Researcher: The target is a DUF924 family protein from Aeromonas.

Target sequence: MQPWQPLLDFWFGDDSGDAPRAARQAPLWWGKSRETDALLAHRFGELAQAAAEGELAHWAEVPVGRLALILPLEHAESREQQARSVALFEALAAELADGPARETFEGFADFARRHQVIIQRFGRFPHRNTILGRTSTPEEAEFLQQPGSGF

Starting minibinder: MSARELLLLAFIALEYVGATGPISDADEEEKDELIKKFYRVIKNPDTSEEEYKELADEMFKFINKVMKQ

Predicted complex (target, then binder):
Amino acid sequence: MQPWQPLLDFWFGDDSGDAPRAARQAPLWWGKSRETDALLAHRFGELAQAAAEGELAHWAEVPVGRLALILPLEHAESREQQARSVALFEALAAELADGPARETFEGFADFARRHQVIIQRFGRFPHRNTILGRTSTPEEAEFLQQPGSGF
Amino acid sequence: MSARELLLLAFIALEYVGATGPISDADEEEKDELIKKFYRVIKNPDTSEEEYKELADEMFKFINKVMKQ
Repeated sequence: MQPWQPLLDFWFGDDSGDAPRAARQAPLWWGKSRETDALLAHRFGELAQAAAEGELAHWAEVPVGRLALILPLEHAESREQQARSVALFEALAAELADGPARETFEGFADFARRHQVIIQRFGRFPHRNTILGRTSTPEEAEFLQQPGSGF
Repeated sequence: MSARELLLLAFIALEYVGATGPISDADEEEKDELIKKFYRVIKNPDTSEEEYKELADEMFKFINKVMKQ
């Protein structure tokens, strides 16, 4: 078993469940509930910290491992971890031949850079303030009125 | 990168694209069919390099279509 398989199984599910896989995983994938955010922060925050400290460096040896390292970093409210997420998507794109695969990871890198800009500006994701019980600053409230503030 | 590794990468990217935004019911059905093909292909020990590449390419093209919506 690859060392990143438990993270992939958690995020994408596996074949062992009784219900259709998409039905089991849809709340995790698309949910913006306080419970889902707390679960993600707990399970992926520890992995993102370990990756930032280099403890999972062997995962970076293969593309699947690198993608698994990126998944928890994109949601982190940390400037350092956002920069790492952008760098990993950019590196994956650069390693792929020109074509549909490279286009995919260039798009993911762009999505990650949009996350990074917000963290660089506010130190957190303002669109999550309501669900996390946080009061928006005046600057965040103005930002939230803009298109794309919630992705 | 081997063709099999490219297919594994495409599979993870296919699952991730839903995190970038909502997708239509029709696209969800196409995604589900791609996932079914993936499991058939990856579980078959006789799958060729060409078959791995073809499915991976199909998956990346689907992902790119969805991201442009």

Every structure and effect discussed here comes from a model's prediction of the interface, not from measurement.

What does p.Asn64Glu do to the binder?

Modeller: It is expected to make a much weaker binder. Asn64, in the binder's third helix, hydrogen-bonds to the target's Glu103 and Thr104 and to the backbone of Pro100 and Thr104. The variant cannot be placed reliably. Glutamate has no side-chain hydrogen to donate and would bring a negative charge beside Glu103, so repulsion is a plausible cause. The starting design remains the reference, the best so far.

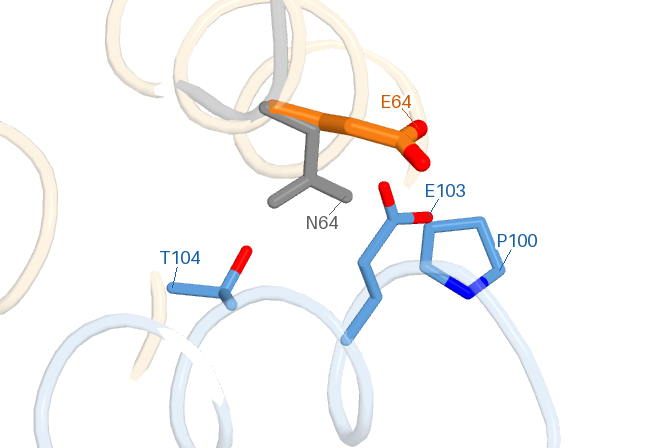
Binder mutation p.Asn64Glu overlaid on the earlier pose, with the old side chain gray, the new one orange and target Pro100, Glu103 and Thr104 blue. Here and below, any dashes link polar atoms that lie close in one sampled model; the text counts only contacts that most of the models share.

Researcher: What about p.Ala13Pro with p.Asp57Glu?

Modeller: That variant is less likely to bind, by the model. Binder Ala13, in the first helix, rests against the target's Phe105 and Phe108, while Asp57, in the third, only grazes target Pro100. No dependable pose emerges. Proline may distort the helix, though the two mutations cannot be judged separately.

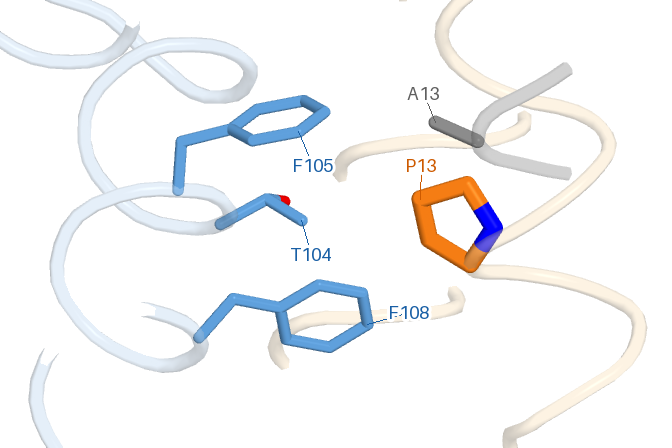
Binder mutation p.Ala13Pro with target Thr104, Phe105 and Phe108.

Researcher: And p.Thr20Met together with p.Asn64Tyr?

Modeller: Predicted binding is about the same, so the reference stays. Met20, in the binder's first helix, keeps threonine's contact with target Phe111 and adds Phe108. Tyr64 lies against target Glu103 without asparagine's hydrogen bonds, and binder Lys68 loses its salt bridge to that glutamate. Gains may offset losses, but those hydrogen bonds appear not to be indispensable.

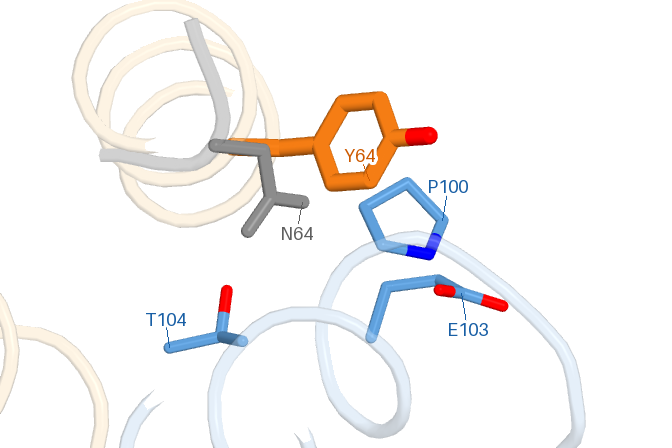
Binder mutation p.Asn64Tyr with target Pro100, Glu103 and Thr104.

Researcher: How does p.Tyr16Glu with p.Phe60His fare?

Modeller: A weaker binder is expected. Tyr16, in the binder's first helix, sits among the target's Phe12, Leu71, Phe89 and Phe108 and hydrogen-bonds to Glu74. Binder Phe60, in the third helix, covers target Pro100, Ala101, Thr104 and Phe105. The variant's placement is uncertain. Glutamate could repel Glu74, and histidine is more polar than phenylalanine, so either might be responsible.

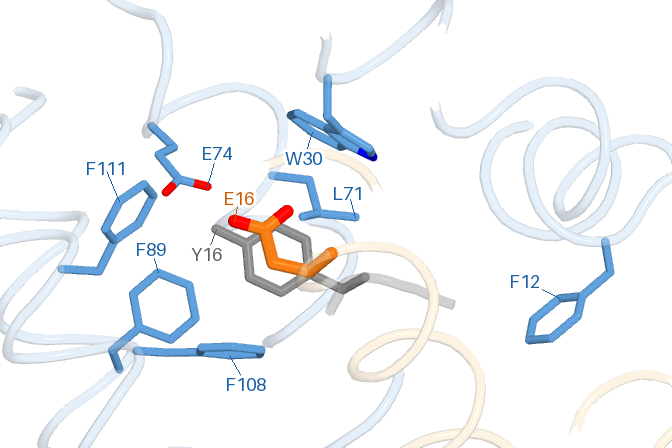
Binder mutation p.Tyr16Glu with target Phe12, Trp30, Leu71, Glu74, Phe89, Phe108 and Phe111.

Researcher: Suppose the binder carries p.Ile12Leu and p.Ile63Tyr.

Modeller: By the model, it is far less likely to bind. Binder Ile12, in the first helix, meets the target's Leu8, Phe12, Val64 and Leu67, and Ile63, in the third, meets Thr104 and Phe108. Leucine's different branching or tyrosine's bulk might fit poorly, but there is no trustworthy pose to tell which.

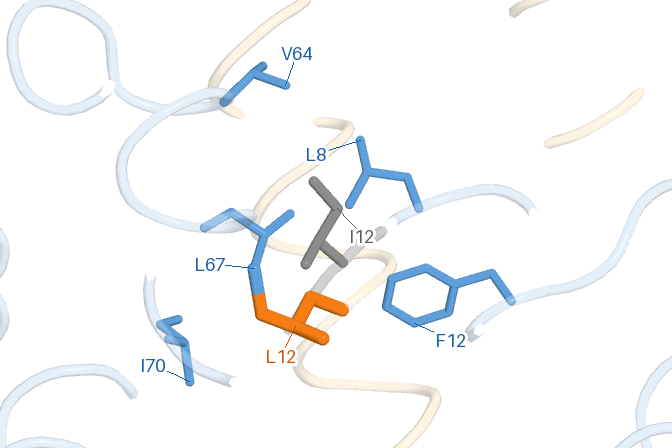
Binder mutation p.Ile12Leu with target Leu8, Phe12, Val64, Leu67 and Ile70.

Researcher: What happens with p.Tyr16Phe and p.Ile63Lys?

Modeller: This is expected to be a much weaker binder, with no reliable placement. Phenylalanine lacks the hydroxyl that bonds to target Glu74, and lysine puts a charge where isoleucine lies against target Thr104 and Phe108. Both could be costly.

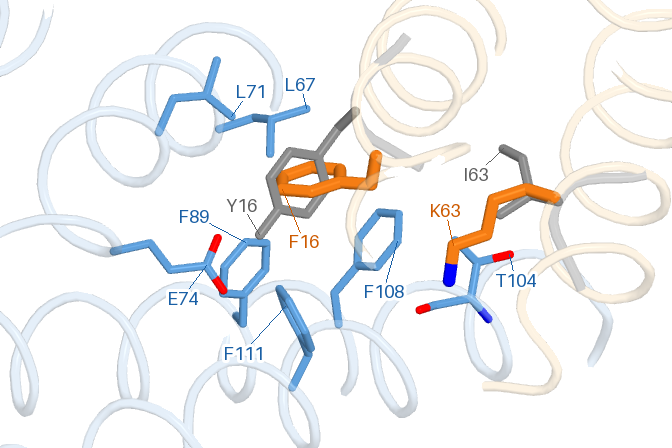
Binder mutations p.Tyr16Phe and p.Ile63Lys overlaid on the earlier pose, with target Leu67, Leu71, Glu74, Phe89, Thr104, Phe108 and Phe111.

Researcher: And p.Tyr16Phe paired with p.Phe60Leu?

Modeller: Binding is again far less likely, by the model, and the pose is unresolved. Leucine offers less surface than phenylalanine to the target patch around Phe105. The shared p.Tyr16Phe suggests that target Glu74 needs a polar partner, although each variant has a second mutation that could explain the drop.

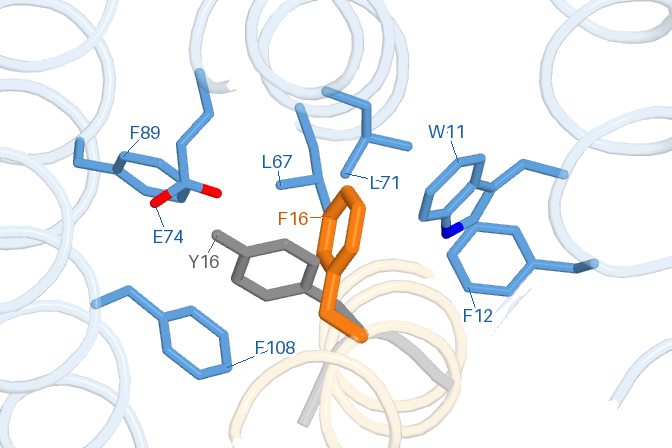
Binder mutation p.Tyr16Phe overlaid on the earlier pose, with target Trp11, Phe12, Leu67, Leu71, Glu74, Phe89 and Phe108.

Researcher: What do p.Glu15Arg and p.Gly18Leu do?

Modeller: They are expected to give a stronger binder, which becomes the reference. Both lie in the binder's first helix. Glu15 touches target Phe12 and forms a salt bridge with Arg21. Arg15 gives up that bridge but keeps the Phe12 contact and hydrogen-bonds to the backbone of target Phe12 and Gly13. Gly18 only brushes target Trp30, whereas Leu18 rests on Trp29. The binder shifts, and its Met1 and Leu9 leave target Leu96. The new bonds, the added packing or leucine's greater helix preference could each contribute.

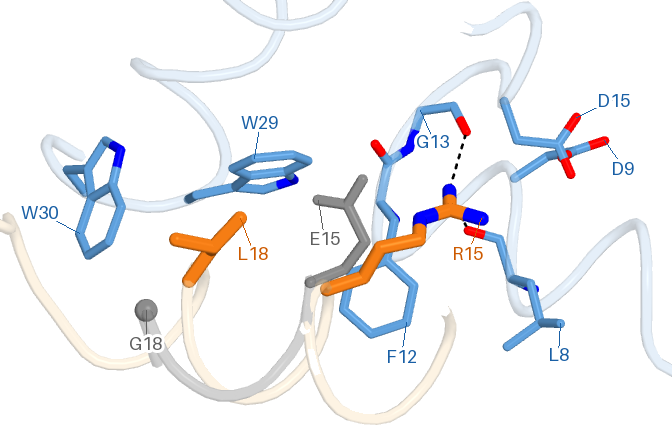
Binder mutations p.Glu15Arg and p.Gly18Leu with target Leu8, Asp9, Phe12, Gly13, Asp15, Trp29 and Trp30.

Researcher: On that background, what about p.Phe11His with p.Ile12Ala?

Modeller: This variant is more likely to bind, by the model, and takes over as the reference. Binder Phe11, in the first helix, has no consistent partner, but His11 hydrogen-bonds to target Asp15. Ala12 gives up isoleucine's packing against target Leu8 and Leu67, merely skimming Val64 and Leu67. Meanwhile, binder Arg15 gains a salt bridge to target Asp9, binder Ala19 reaches target Phe12, and binder Met1 regains target Leu96. A smaller side chain may let the helix settle, though the histidine could equally account for the gain.

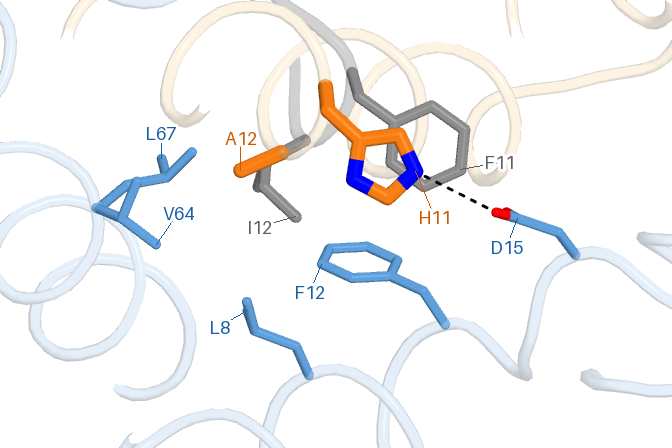
Binder mutations p.Phe11His and p.Ile12Ala with target Leu8, Phe12, Asp15, Val64 and Leu67.

Researcher: What does p.Tyr16Lys do alone?

Modeller: The expectation is a stronger binder, and this is now the reference. Lys16 keeps tyrosine's contacts with the target's Phe12, Phe89 and Phe108, trades Phe111 for Leu71, and replaces the hydrogen bond to Glu74 with a salt bridge. Binder Glu5 also comes to rest on target Pro63. Lysine probably suits this pocket because its hydrocarbon stretch lies along the nonpolar walls while its charged tip meets the glutamate. Neither phenylalanine nor glutamate can offer both.

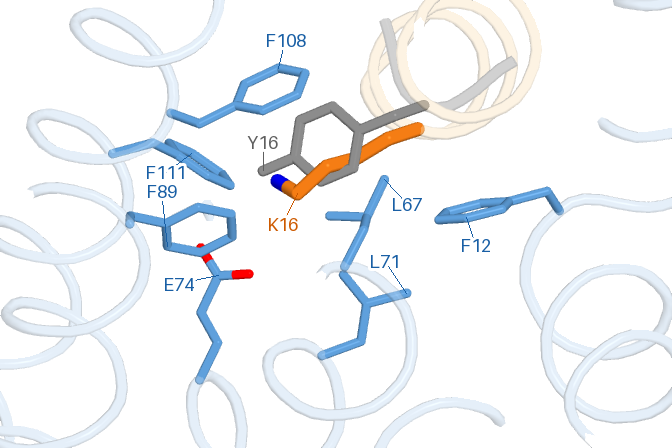
Binder mutation p.Tyr16Lys with target Phe12, Leu67, Leu71, Glu74, Phe89, Phe108 and Phe111.

Researcher: How about p.Leu18Ala with p.Phe60Trp?

Modeller: The pair makes binding less likely, by the model. Binder Leu18 lies against target Arg21 in the current reference, and alanine has no lasting contact. Trp60 touches the same four target residues as phenylalanine, but binder Lys61 leaves target Pro100 and binder Asn64 loses its bond to the Thr104 backbone, despite some new packing nearby. The larger ring may nudge its neighbours, or the missing leucine may matter more.

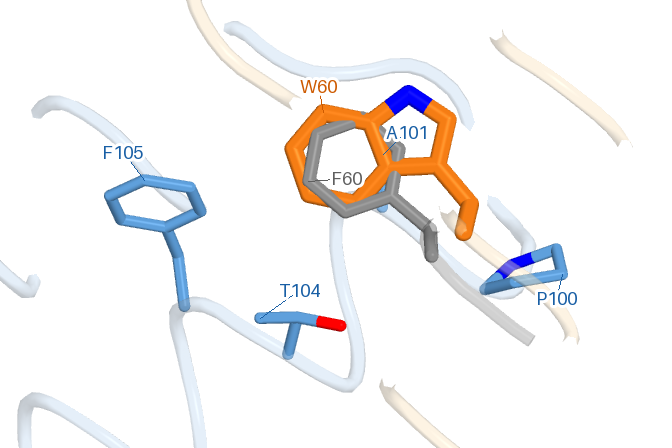
Binder mutation p.Phe60Trp with target Pro100, Ala101, Thr104 and Phe105.

Researcher: And p.Phe60Gln by itself?

Modeller: A far weaker binder is expected. Gln60 still touches target Pro100 and Ala101 and hydrogen-bonds to Thr104, but loses Phe105. The pose moves, separating binder Glu5 from target Pro63, and binder Ile35 and Tyr39 from target Asp15. This single mutation suggests that the phenyl ring anchors the binder in a way that a new hydrogen bond cannot replace.

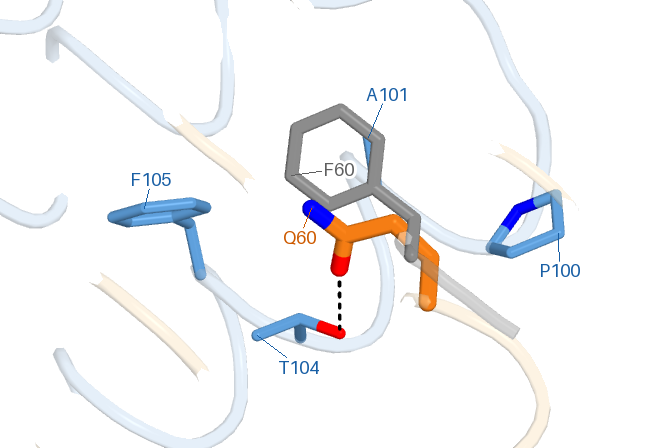
Binder mutation p.Phe60Gln with target Pro100, Ala101, Thr104 and Phe105.

Researcher: What is the effect of p.Leu8Glu in the binder?

Modeller: The variant is about as likely to bind, by the model, and is not carried forward. Leucine and glutamate alike only graze target Val64 from the first helix, although binder Ala12 now packs against that valine. Position 8 seems peripheral enough to tolerate a charge.

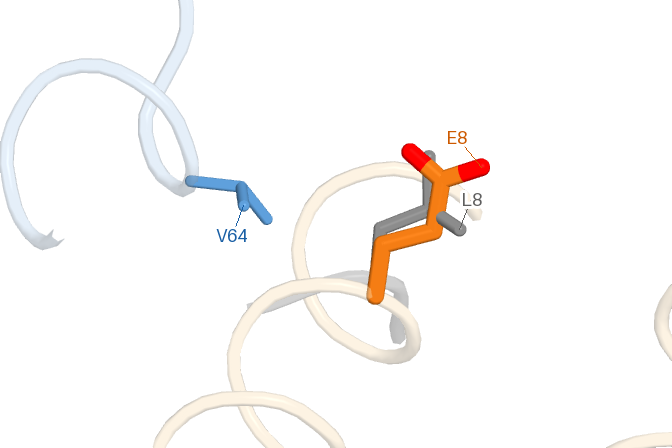
Binder mutation p.Leu8Glu with target Val64.

Researcher: What about p.Ala13Ser with p.Asp32Ala?

Modeller: Expected binding strength is essentially unchanged, and so is the reference. Binder Ser13 keeps alanine's contact with target Phe108 but not with Phe105. Position 32, in the binder's second helix, has no regular target partner as either aspartate or alanine.

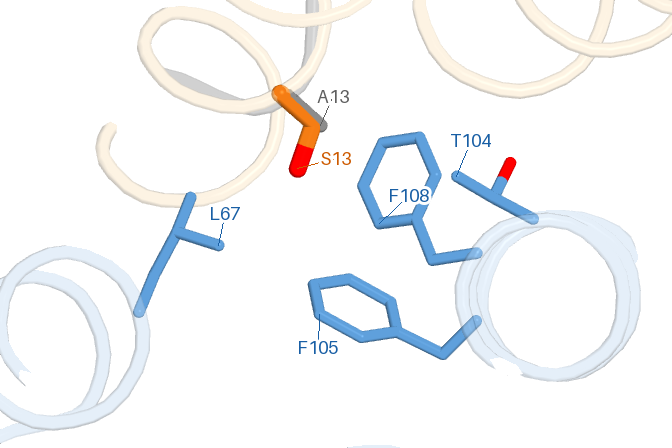
Binder mutation p.Ala13Ser with target Leu67, Thr104, Phe105 and Phe108.

Researcher: And p.Lys16Tyr combined with p.Gly21Phe?

Modeller: That is expected to be a weaker binder. Tyr16 returns to a hydrogen bond with target Glu74 in place of the salt bridge, and loses target Phe89. Binder Gly21, in a loop, has no steady partner, while Phe21 reaches target Phe111. The drop agrees with the earlier preference for lysine, although replacing a flexible loop glycine could carry its own cost.

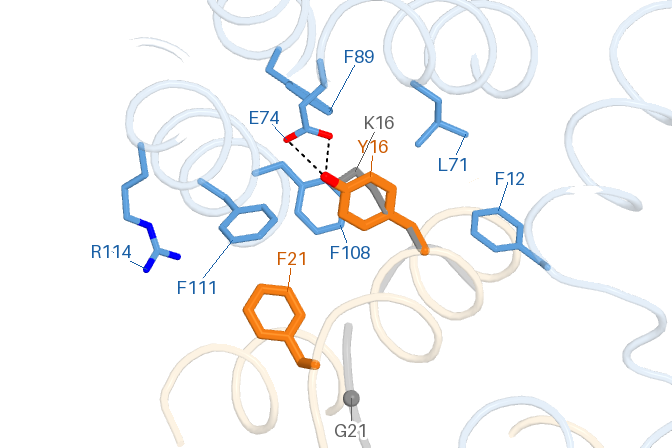
Binder mutations p.Lys16Tyr and p.Gly21Phe with target Phe12, Leu71, Glu74, Phe89, Phe108, Phe111 and Arg114.

Researcher: What does p.Ala13Ser do on its own?

Modeller: It is expected to be neither a stronger nor a weaker binder, so alanine stays. Serine again touches target Phe108 and lets go of Phe105. Its similar size probably explains why it is tolerated.

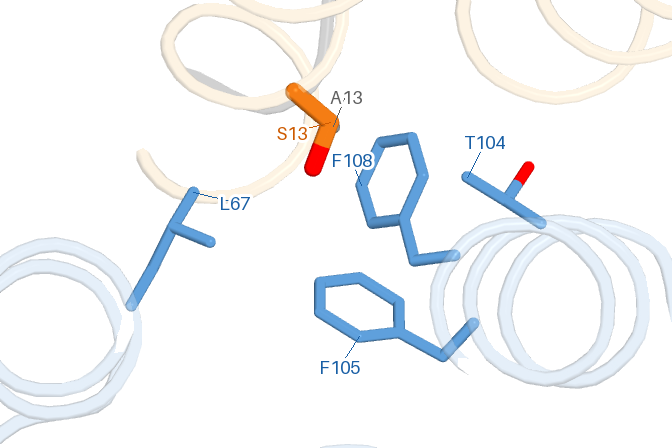
Binder mutation p.Ala13Ser with target Leu67, Thr104, Phe105 and Phe108.

Researcher: Which design comes out best overall?

Modeller: The one carrying p.Phe11His, p.Ile12Ala, p.Glu15Arg, p.Tyr16Lys and p.Gly18Leu. It is expected to be a much stronger binder than the starting design, and its interface is predicted with confidence.

Final sequence: MSARELLLLAHAALRKVLATGPISDADEEEKDELIKKFYRVIKNPDTSEEEYKELADEMFKFINKVMKQ

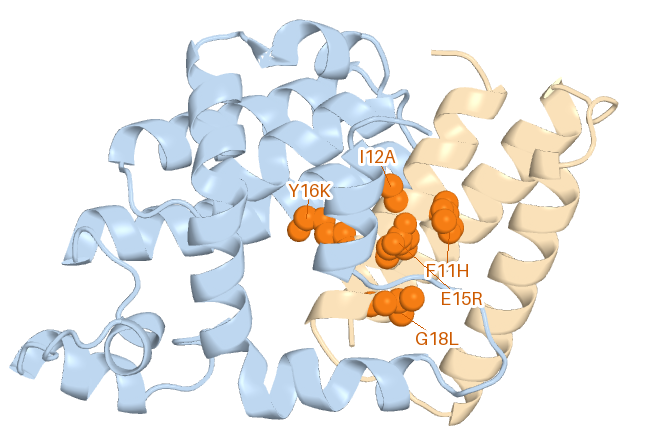
The whole final complex, with the target pale blue, the binder pale orange and the side chains that differ from the start as orange spheres.

Researcher: What does this target want from a binder?

Modeller: The predictions favor nonpolar packing by the first and third helices, with polar partners for the target's acidic residues. The clearest evidence is for lysine at binder position 16, reaching target Glu74 through a hydrophobic pocket, and phenylalanine at 60, covering the target's Pro100, Ala101, Thr104 and Phe105.

With support only from paired mutations, they favor binder His11 and Arg15 facing target Asp15 and Asp9, a small residue at 12 and leucine at 18. Binder position 13 accepts alanine or serine. Binder Leu9 and Met67 add nonpolar contacts, and Lys68 pairs with target Glu103, though none of these three is varied.

The predictions argue against glutamate at binder position 64 and glutamine at 60. Less certainly, because each comes with another mutation, they disfavor proline at 13, glutamate or phenylalanine at 16, histidine, leucine or tryptophan at 60, and tyrosine or lysine in place of Ile63.